# Reading the interface between a minibinder and pullulanase

The target is a pullulanase from Aeromonadales, possibly a single domain of it. Pullulanases cleave α-1,6 linkages in glucose polymers.

Target sequence: MITSVAAAFLLTSCSSNNAPVASLVPGGFSVNSKAVYLRGEMNDYEVSESYRLRKDDEDTYCTVATLRADWAPYKFKFADADWTDGSNFGYRNPPGVLHEGSAPIELSSNSKFEEVSFYPKSDGVYRFCLIKNGSSFYASVQKTSHRSLLSMSQLMKLSRAN

Starting binder, 63 residues: QKLTKAEIKREMDKKTAAYMAEALEELKQALANFTGGGESRARLQAQVDDAERALNAMRAKLQ

Co-folded model of the target and the binder:
Amino acid sequence: MITSVAAAFLLTSCSSNNAPVASLVPGGFSVNSKAVYLRGEMNDYEVSESYRLRKDDEDTYCTVATLRADWAPYKFKFADADWTDGSNFGYRNPPGVLHEGSAPIELSSNSKFEEVSFYPKSDGVYRFCLIKNGSSFYASVQKTSHRSLLSMSQLMKLSRAN
Amino acid sequence: QKLTKAEIKREMDKKTAAYMAEALEELKQALANFTGGGESRARLQAQVDDAERALNAMRAKLQ
């Protein structure tokens, strides 16, 4: 957004003026018609469609990023373009640390400075997920295969629908 | 010469784009082979569209 004057204004209009196509399409995670993104050290906190959370399973919204273990930790949040209260997700309880294989950690949707710190064990592609459970939110990060953006759960659902 | 932080980030984005491209092809094959209809087909089509949008955005960033 900051890096492009004209494109930034067009991108910001997709959630506030008219319901953007992404906010009306199944599979996107939005709060108050605002898309939510992975924003952190892996992408310099950029607002980018490449890092928008997408539906991976019921109540689970994910995106991917390639990480290097020797640059750990990677600090991140899930947030809309404007860091809006209600769609600005950071850790609820200190220290806000995730390790590969850790259980999901609880998030607050009204975060300001509570960035999650993730420690990859190896270089590779990692799936970052926001998990909604009732009124609670959780973050998980897992290394994923190079072949699929879908979780195994999503693939099983598609297989049954055939 | 050692890569700067920005150059390393760009190389990581290239790897992510390669992953996205492979995953998109798998999604397209799943859609092409899907024999169901209705809501299930629409959901699979939406996932293909979302994945393509993400990849195109990454490629535009990397050009």

The site centers on a target strand carrying V64 and T66, flanked by polar loops and the aromatic residues Y51 and W71. The binder lays its first helix along this strand, while its second helix meets target E49, S50 and R54.

All structures and outcomes here come from computation, and none from measurement. Each mutant is built from, and compared with, the current lead, meaning the best design so far. Its replacements are kept only if it takes the lead.

## The central strand and its flanks

The first mutant combines T to S at position 16, L to V at position 27 and D to W at position 50. It is disfavored by the calculation. In the lead, binder T16 hydrogen-bonds to target T66, while binder L27 and D50 rest against target L150 and R54, respectively. The mutant cannot be placed reliably, so the cause is uncertain.

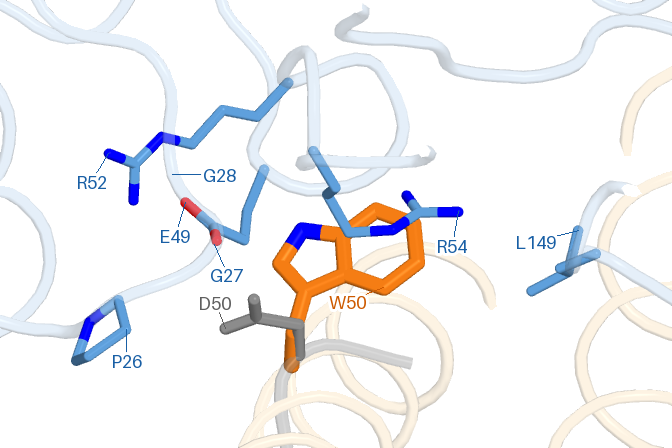
D to W at position 50, overlaid on the lead's pose, with the old side chain gray, the new one orange and target residues, including R52 and R54, blue. Only one of the repeated predictions is pictured each time, with dashes for its possible hydrogen bonds; the text counts only contacts that most of the models share.

A to H at position 57 is predicted to be neutral. The alanine contacts target E49. Histidine keeps that contact, reaches target S48 and hydrogen-bonds to target S50, and binder M20 now meets target V64. Extra contacts do not necessarily improve a design, and the alanine stays.

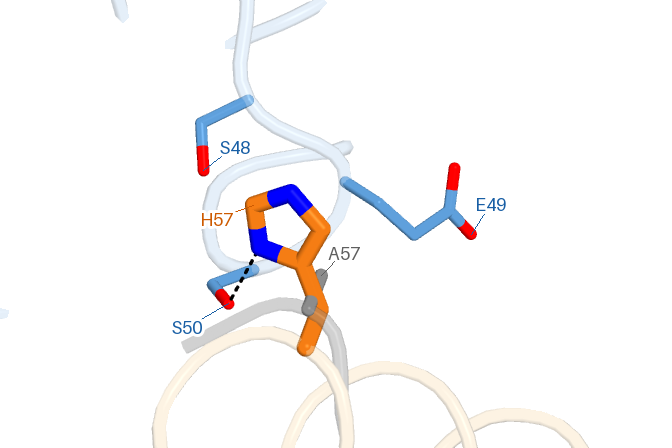
A to H at position 57, beside target S48, E49 and S50.

With A to G at position 23, E to D at position 26 and L to D at position 44, the binder scores below the current lead. Binder A23 lies against target S148 and L149, binder E26 against target R147, and binder L44 only grazes the target. No dependable complex emerges for the mutant. Glycine and aspartate are poor helix formers, so the binder's fold may suffer.

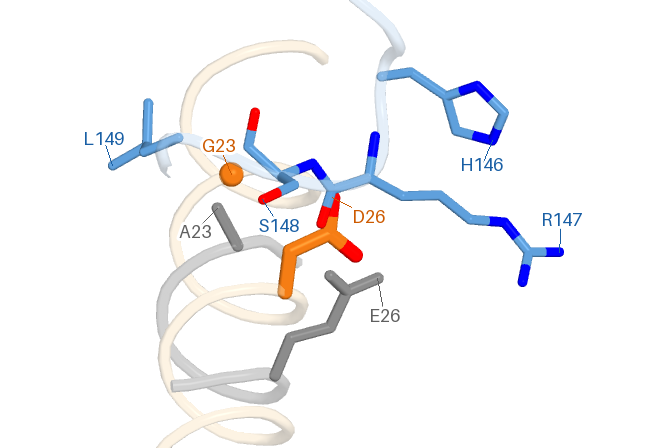
E to D at position 26 and A to G at position 23, overlaid on the lead's pose near target R147, S148 and L149.

The next mutant carries T to F at position 16, T to G at position 35 and A to N at position 54, and is expected to be a weaker binder. The original residues hydrogen-bond to target T66, N162 and S50, respectively, and the new arrangement is unresolved. Phenylalanine lacks threonine's hydroxyl and might crowd the strand.

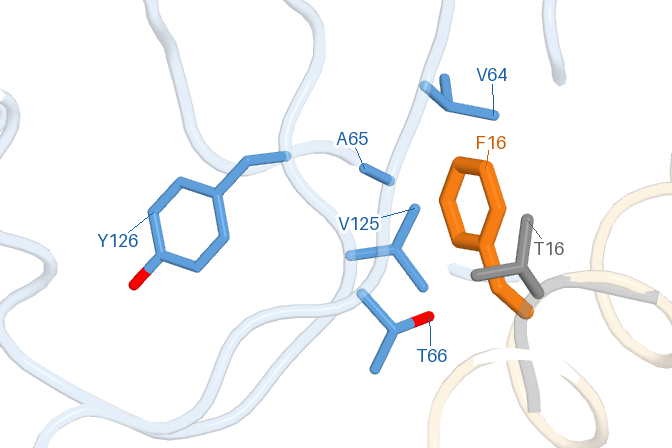
T to F at position 16, overlaid on the lead's pose against target V64, A65 and T66.

Pairing E to Y at position 22 with A to L at position 57 is predicted to be deleterious. Binder E22 only brushes target R147, and binder A57 sits against target E49. The mutant's placement is uncertain, and these modest contacts do not explain the loss.

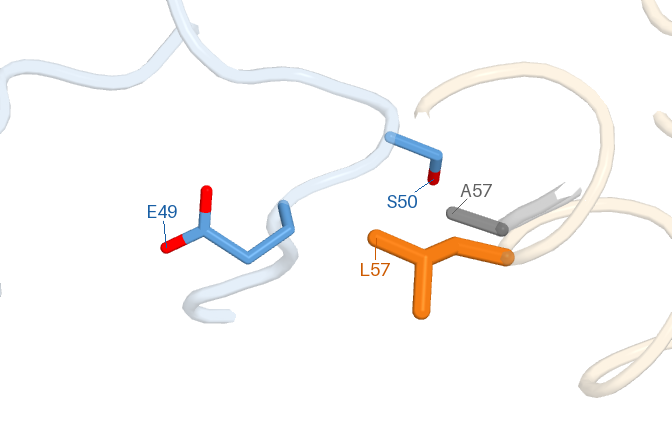
A to L at position 57, near target E49 and S50.

## Around target T66 and R54

Together, K to I at position 15, R to D at position 43 and A to Q at position 54 are strongly favored by the calculation. Where the lysine met target T66, isoleucine also reaches target M152 and L155, a nonpolar surface suited to a branched hydrocarbon. Binder A54 offered a backbone hydrogen bond to target S50; the longer glutamine fits against target S50 and R54 and bonds to the backbone of target R52. Binder D43 just reaches target K55.

The binder shifts, bringing its M12 against target L67 and its M20 against target V64, while giving up some contacts with target R147 and S148. Positions 15 and 54 are plausible contributors, though neither is tested alone. This mutant becomes the current lead, with all three replacements.

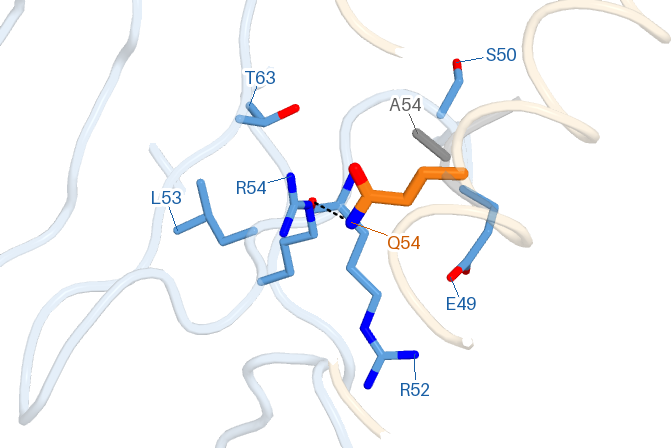
A to Q at position 54, among target S50, R52, R54 and T63.

A mutant with M to L at position 12 and T to R at position 16 scores far below the new lead. Leucine keeps target T66 and R68 but loses methionine's contacts with target L67 and W71. Arginine finds hydrogen bonds to target S50, Y51 and V64, yet gives up threonine's side-chain bonds to target T66. The binder moves, suggesting that the new bonds come at the expense of a close fit.

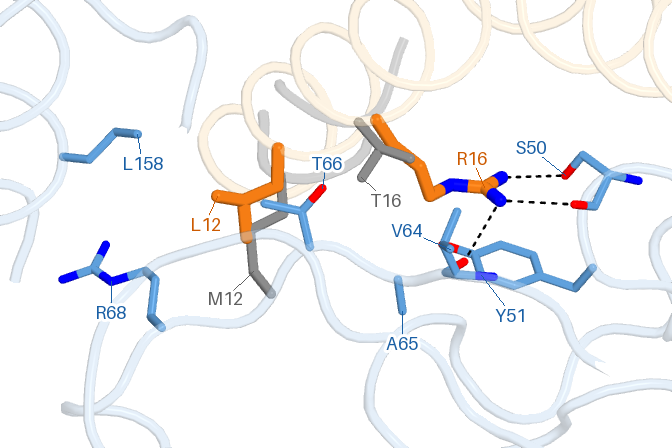
M to L at position 12 and T to R at position 16, with target Y51, V64, T66 and R68.

The calculation strongly disfavors the combination of I to L at position 8, I to M at position 15 and A to S at position 42. Binder position 8 still meets target W71, and position 42 still has no lasting contact. Methionine retains target T66 but loses target M152 and L155 as the binder shifts. Shape, as well as hydrophobicity, probably matters here.

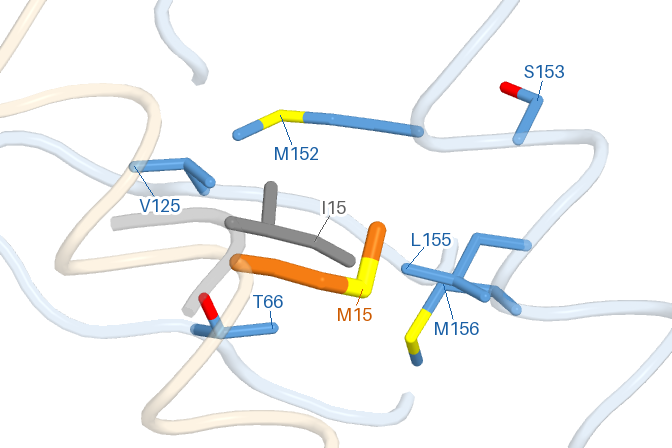
I to M at position 15, near target T66, M152 and L155.

Y to F at position 19, E to Q at position 22 and Q to Y at position 54 give what is expected to be a much weaker binder. The ring at binder position 19 stays on target V64, V125 and T144, and position 22 remains peripheral. Binder Y54 touches target R54 but loses glutamine's contact with target S50 and its bond to the target R52 backbone, a likely cost. A new salt bridge from binder D50 to target R54 does not compensate.

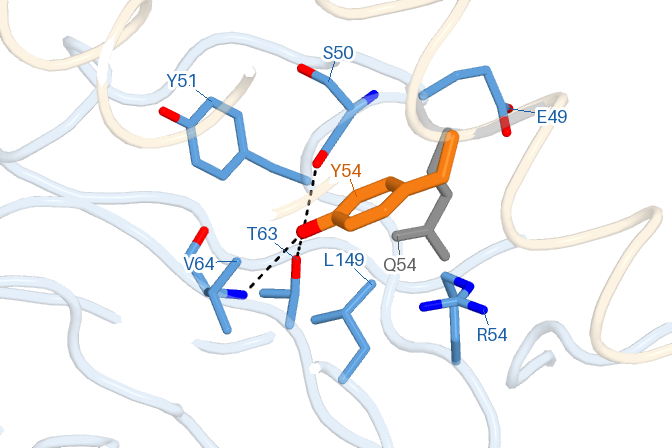
Q to Y at position 54, with the old binder overlaid on the new pose near target S50, R54 and T63.

## The aromatic residues and the target's C-terminal stretch

Combining I to K at position 8, E to F at position 26 and M to I at position 58 is predicted to be highly deleterious. In the lead, binder I8 lies on target W71, binder E26 forms a salt bridge with target R147, and binder M58 covers target S50 and Y51. The mutant has no trustworthy docking geometry, but it alters both nonpolar contacts and removes the bridging charge.

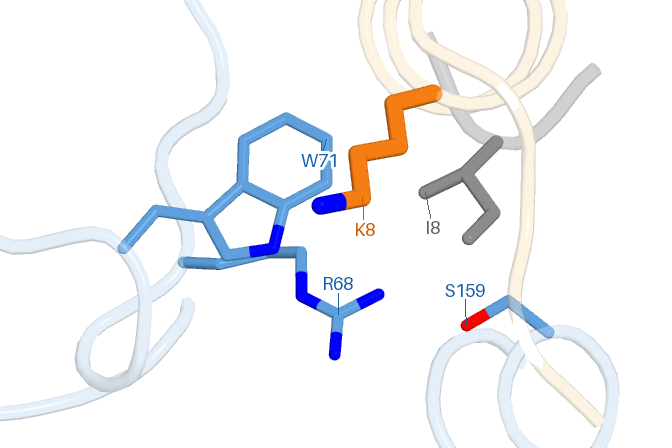
I to K at position 8, overlaid on the lead's pose near target R68, W71 and S159.

I to L at position 15, with D to K at position 43, scores far below the current lead. The complex is too uncertain to show new contacts. Leucine may fit target M152 and L155 less well than isoleucine does, and lysine may repel target K55.

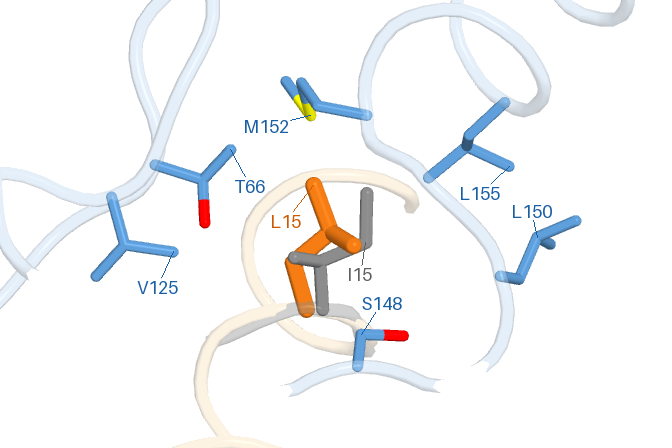
I to L at position 15, overlaid on the lead's pose beside target T66, M152 and L155.

The mutant with D to N at position 13 and M to I at position 58 is heavily disfavored by the calculation. Both original residues engage target Y51, aspartate through a hydrogen bond and methionine through packing, and both interactions are lost. The binder shifts, and its T16 loses part of its hold on target V64 and T66. Gripping this tyrosine from both helices may keep the binder aligned.

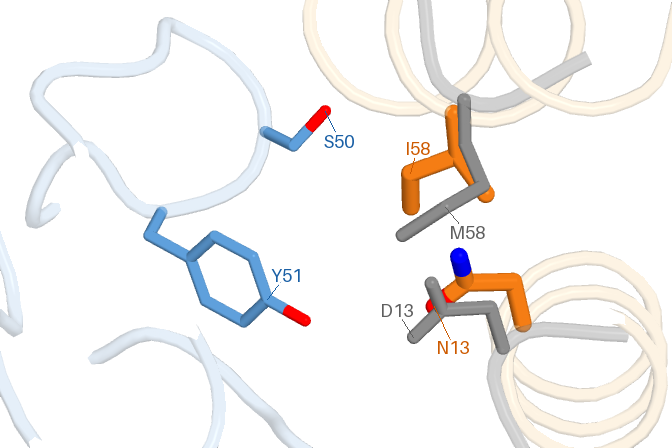
M to I at position 58 and D to N at position 13, around target S50 and Y51.

For K to R at position 2 with E to Q at position 26, the prediction is a much weaker binder. Binder K2 contacts target N162 in the lead, but the mutant settles into no reliable arrangement. Uncharged glutamine cannot keep the salt bridge to target R147. Every mutant altering binder E26 fares worse, although each also carries other replacements.

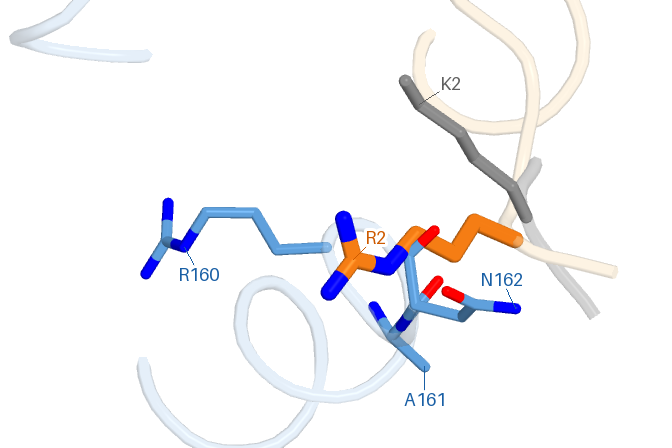
K to R at position 2, overlaid on the lead's pose near target R160, A161 and N162.

## The second helix

G to P at position 38 together with R to A at position 53 is predicted to be beneficial. Neither new residue makes a lasting target contact, and the arginine only skimmed target E49. The binder repositions, and its D43 forms a salt bridge with target K55. The effect may be indirect, since proline can stiffen the start of a helix and alanine removes positive charge near a basic target patch. Both replacements pass into the new lead.

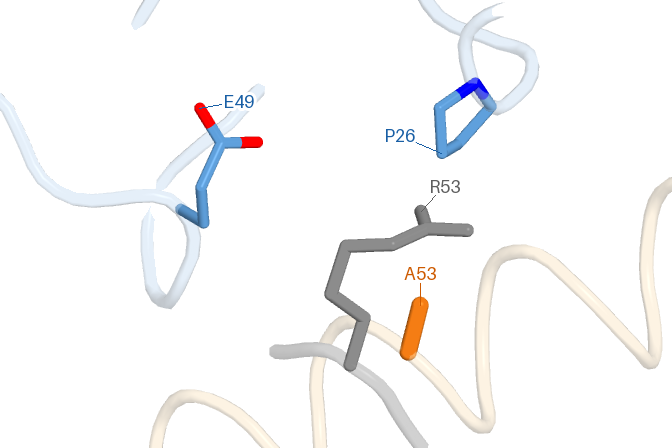
R to A at position 53, with target P26 and E49.

Q to F at position 54 plus A to Q at position 57 scores far below that lead. There, binder Q54 hydrogen-bonds to target R54 and T63 and to the backbone of target S50 and R52, while binder A57 touches target E49. The mutant's geometry is unresolved, but a phenyl ring can supply none of those side-chain bonds, which may explain the drop.

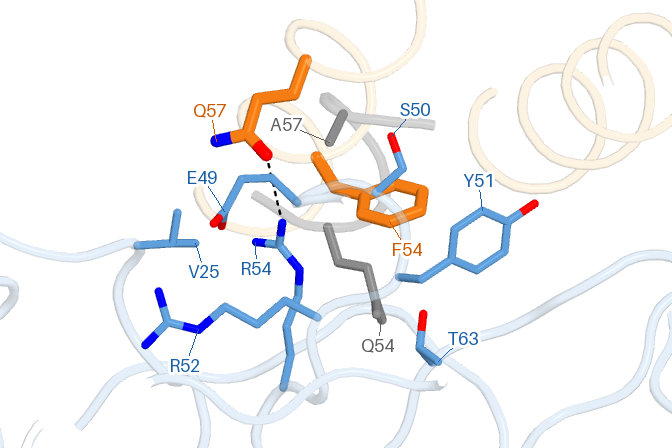
Q to F at position 54 and A to Q at position 57, near target E49, S50, R52, R54 and T63.

Exchanging acids, E to D at position 11 and D to E at position 43, is predicted to be strongly deleterious. In the lead, binder E11 lightly touches target L155 and binder D43 pairs with target K55. No convincing complex is found for the mutant. Because charge is conserved, side-chain length or helix preference may be responsible.

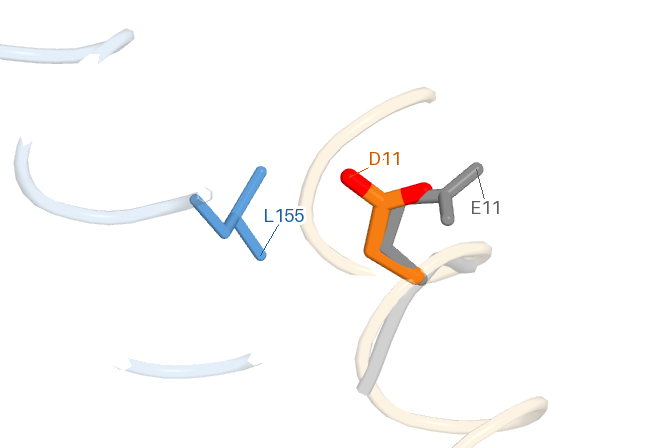
E to D at position 11, overlaid on the lead's pose beside target L155.

The calculation disfavors a mutant with Q to R at position 1, A to V at position 46 and D to N at position 50. The first two new residues make no consistent target contact. Asparagine stays against target R54 and bonds to the backbone of target G27 and K55. However, binder D43 loses its salt bridge and binder Q54 its bond to target R52, possibly outweighing those gains.

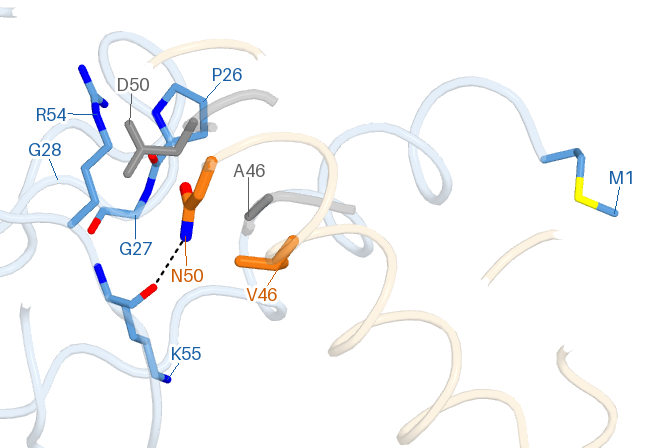
D to N at position 50 and A to V at position 46, near target G27, R54 and K55.

A to I at position 42 scores about level with the current lead. Neither side chain engages the target steadily, so the added bulk seems to have nothing to bury against. Binder D50 loses contact with target G27 at no evident cost, and the alanine is retained.

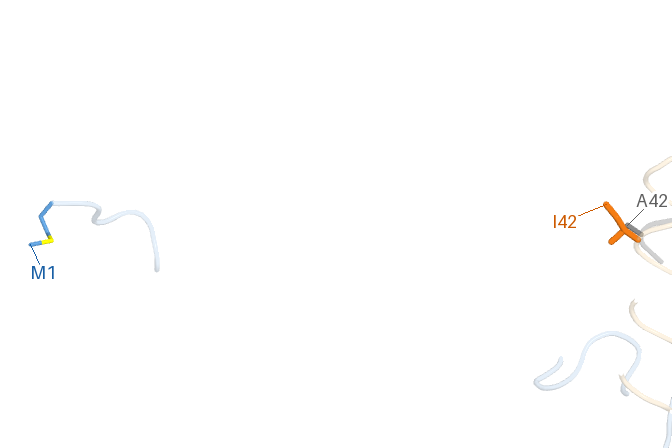
A to I at position 42, with target M1.

## The first helix near target R54 and R127

A to E at position 23 is favored by the calculation. In the current lead, this alanine has no stable target contact. Glutamate reaches far enough to form salt bridges with target R54 and R127, and binder Y19 gains a hydrogen bond to target R127. Attraction to the arginines apparently outweighs repulsion from nearby target D56. Made alone, this replacement can be credited with the gain, and it is kept.

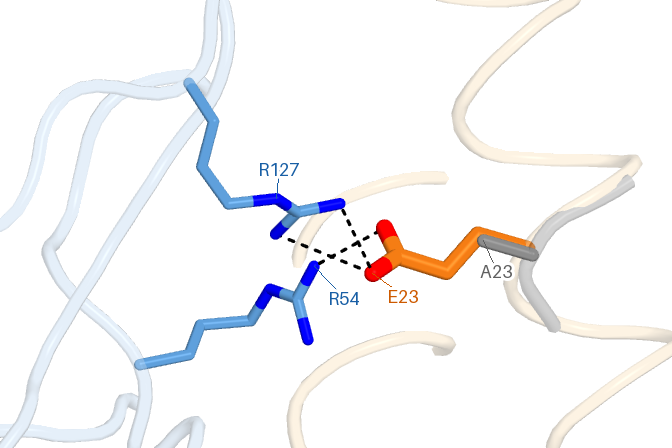
A to E at position 23, with target R54 and R127.

## The whole interface

The best design overall scores far above the start: QKLTKAEIKREMDKITAAYMAEELEELKQALANFTGGPESRADLQAQVDDAEAQLNAMRAKLQ

It carries forward binder I15, E23, P38, D43, A53 and Q54, and its interface is predicted with confidence.

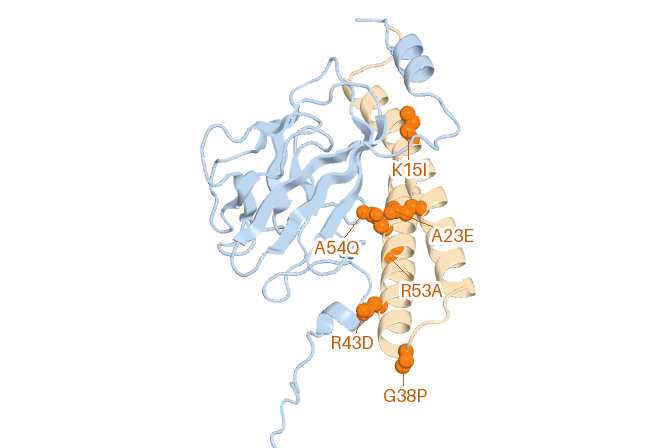
The final complex, with the target pale blue, the binder pale orange and side chains that differ from the start as orange spheres.

On the binder's first helix, the predictions favor closely fitted nonpolar side chains: I8 on target W71, M12 along target T66 to R68, and I15 against target M152 and L155. They also favor a small hydrogen-bonding threonine at position 16 facing target T66, and retain the ring of binder Y19 over target V64, V125 and T144. Binder D13 and M58 hold target Y51 between them.

Around this core, the predictions favor glutamine at binder position 54, where its amide can reach the target backbone, and acids opposite basic residues: binder E23 for target R54 and R127, E26 for target R147, and D50 beside target R54. Binder D43 is retained, though its salt bridge is not among the final contacts.

They argue against bulky residues at binder position 16, aromatics at 54, removing those acids, and assuming that a conservative replacement at 12, 15 or 58 is harmless. Most of these cautions rest on combined replacements, so they are less certain than the predicted benefit of glutamate at position 23.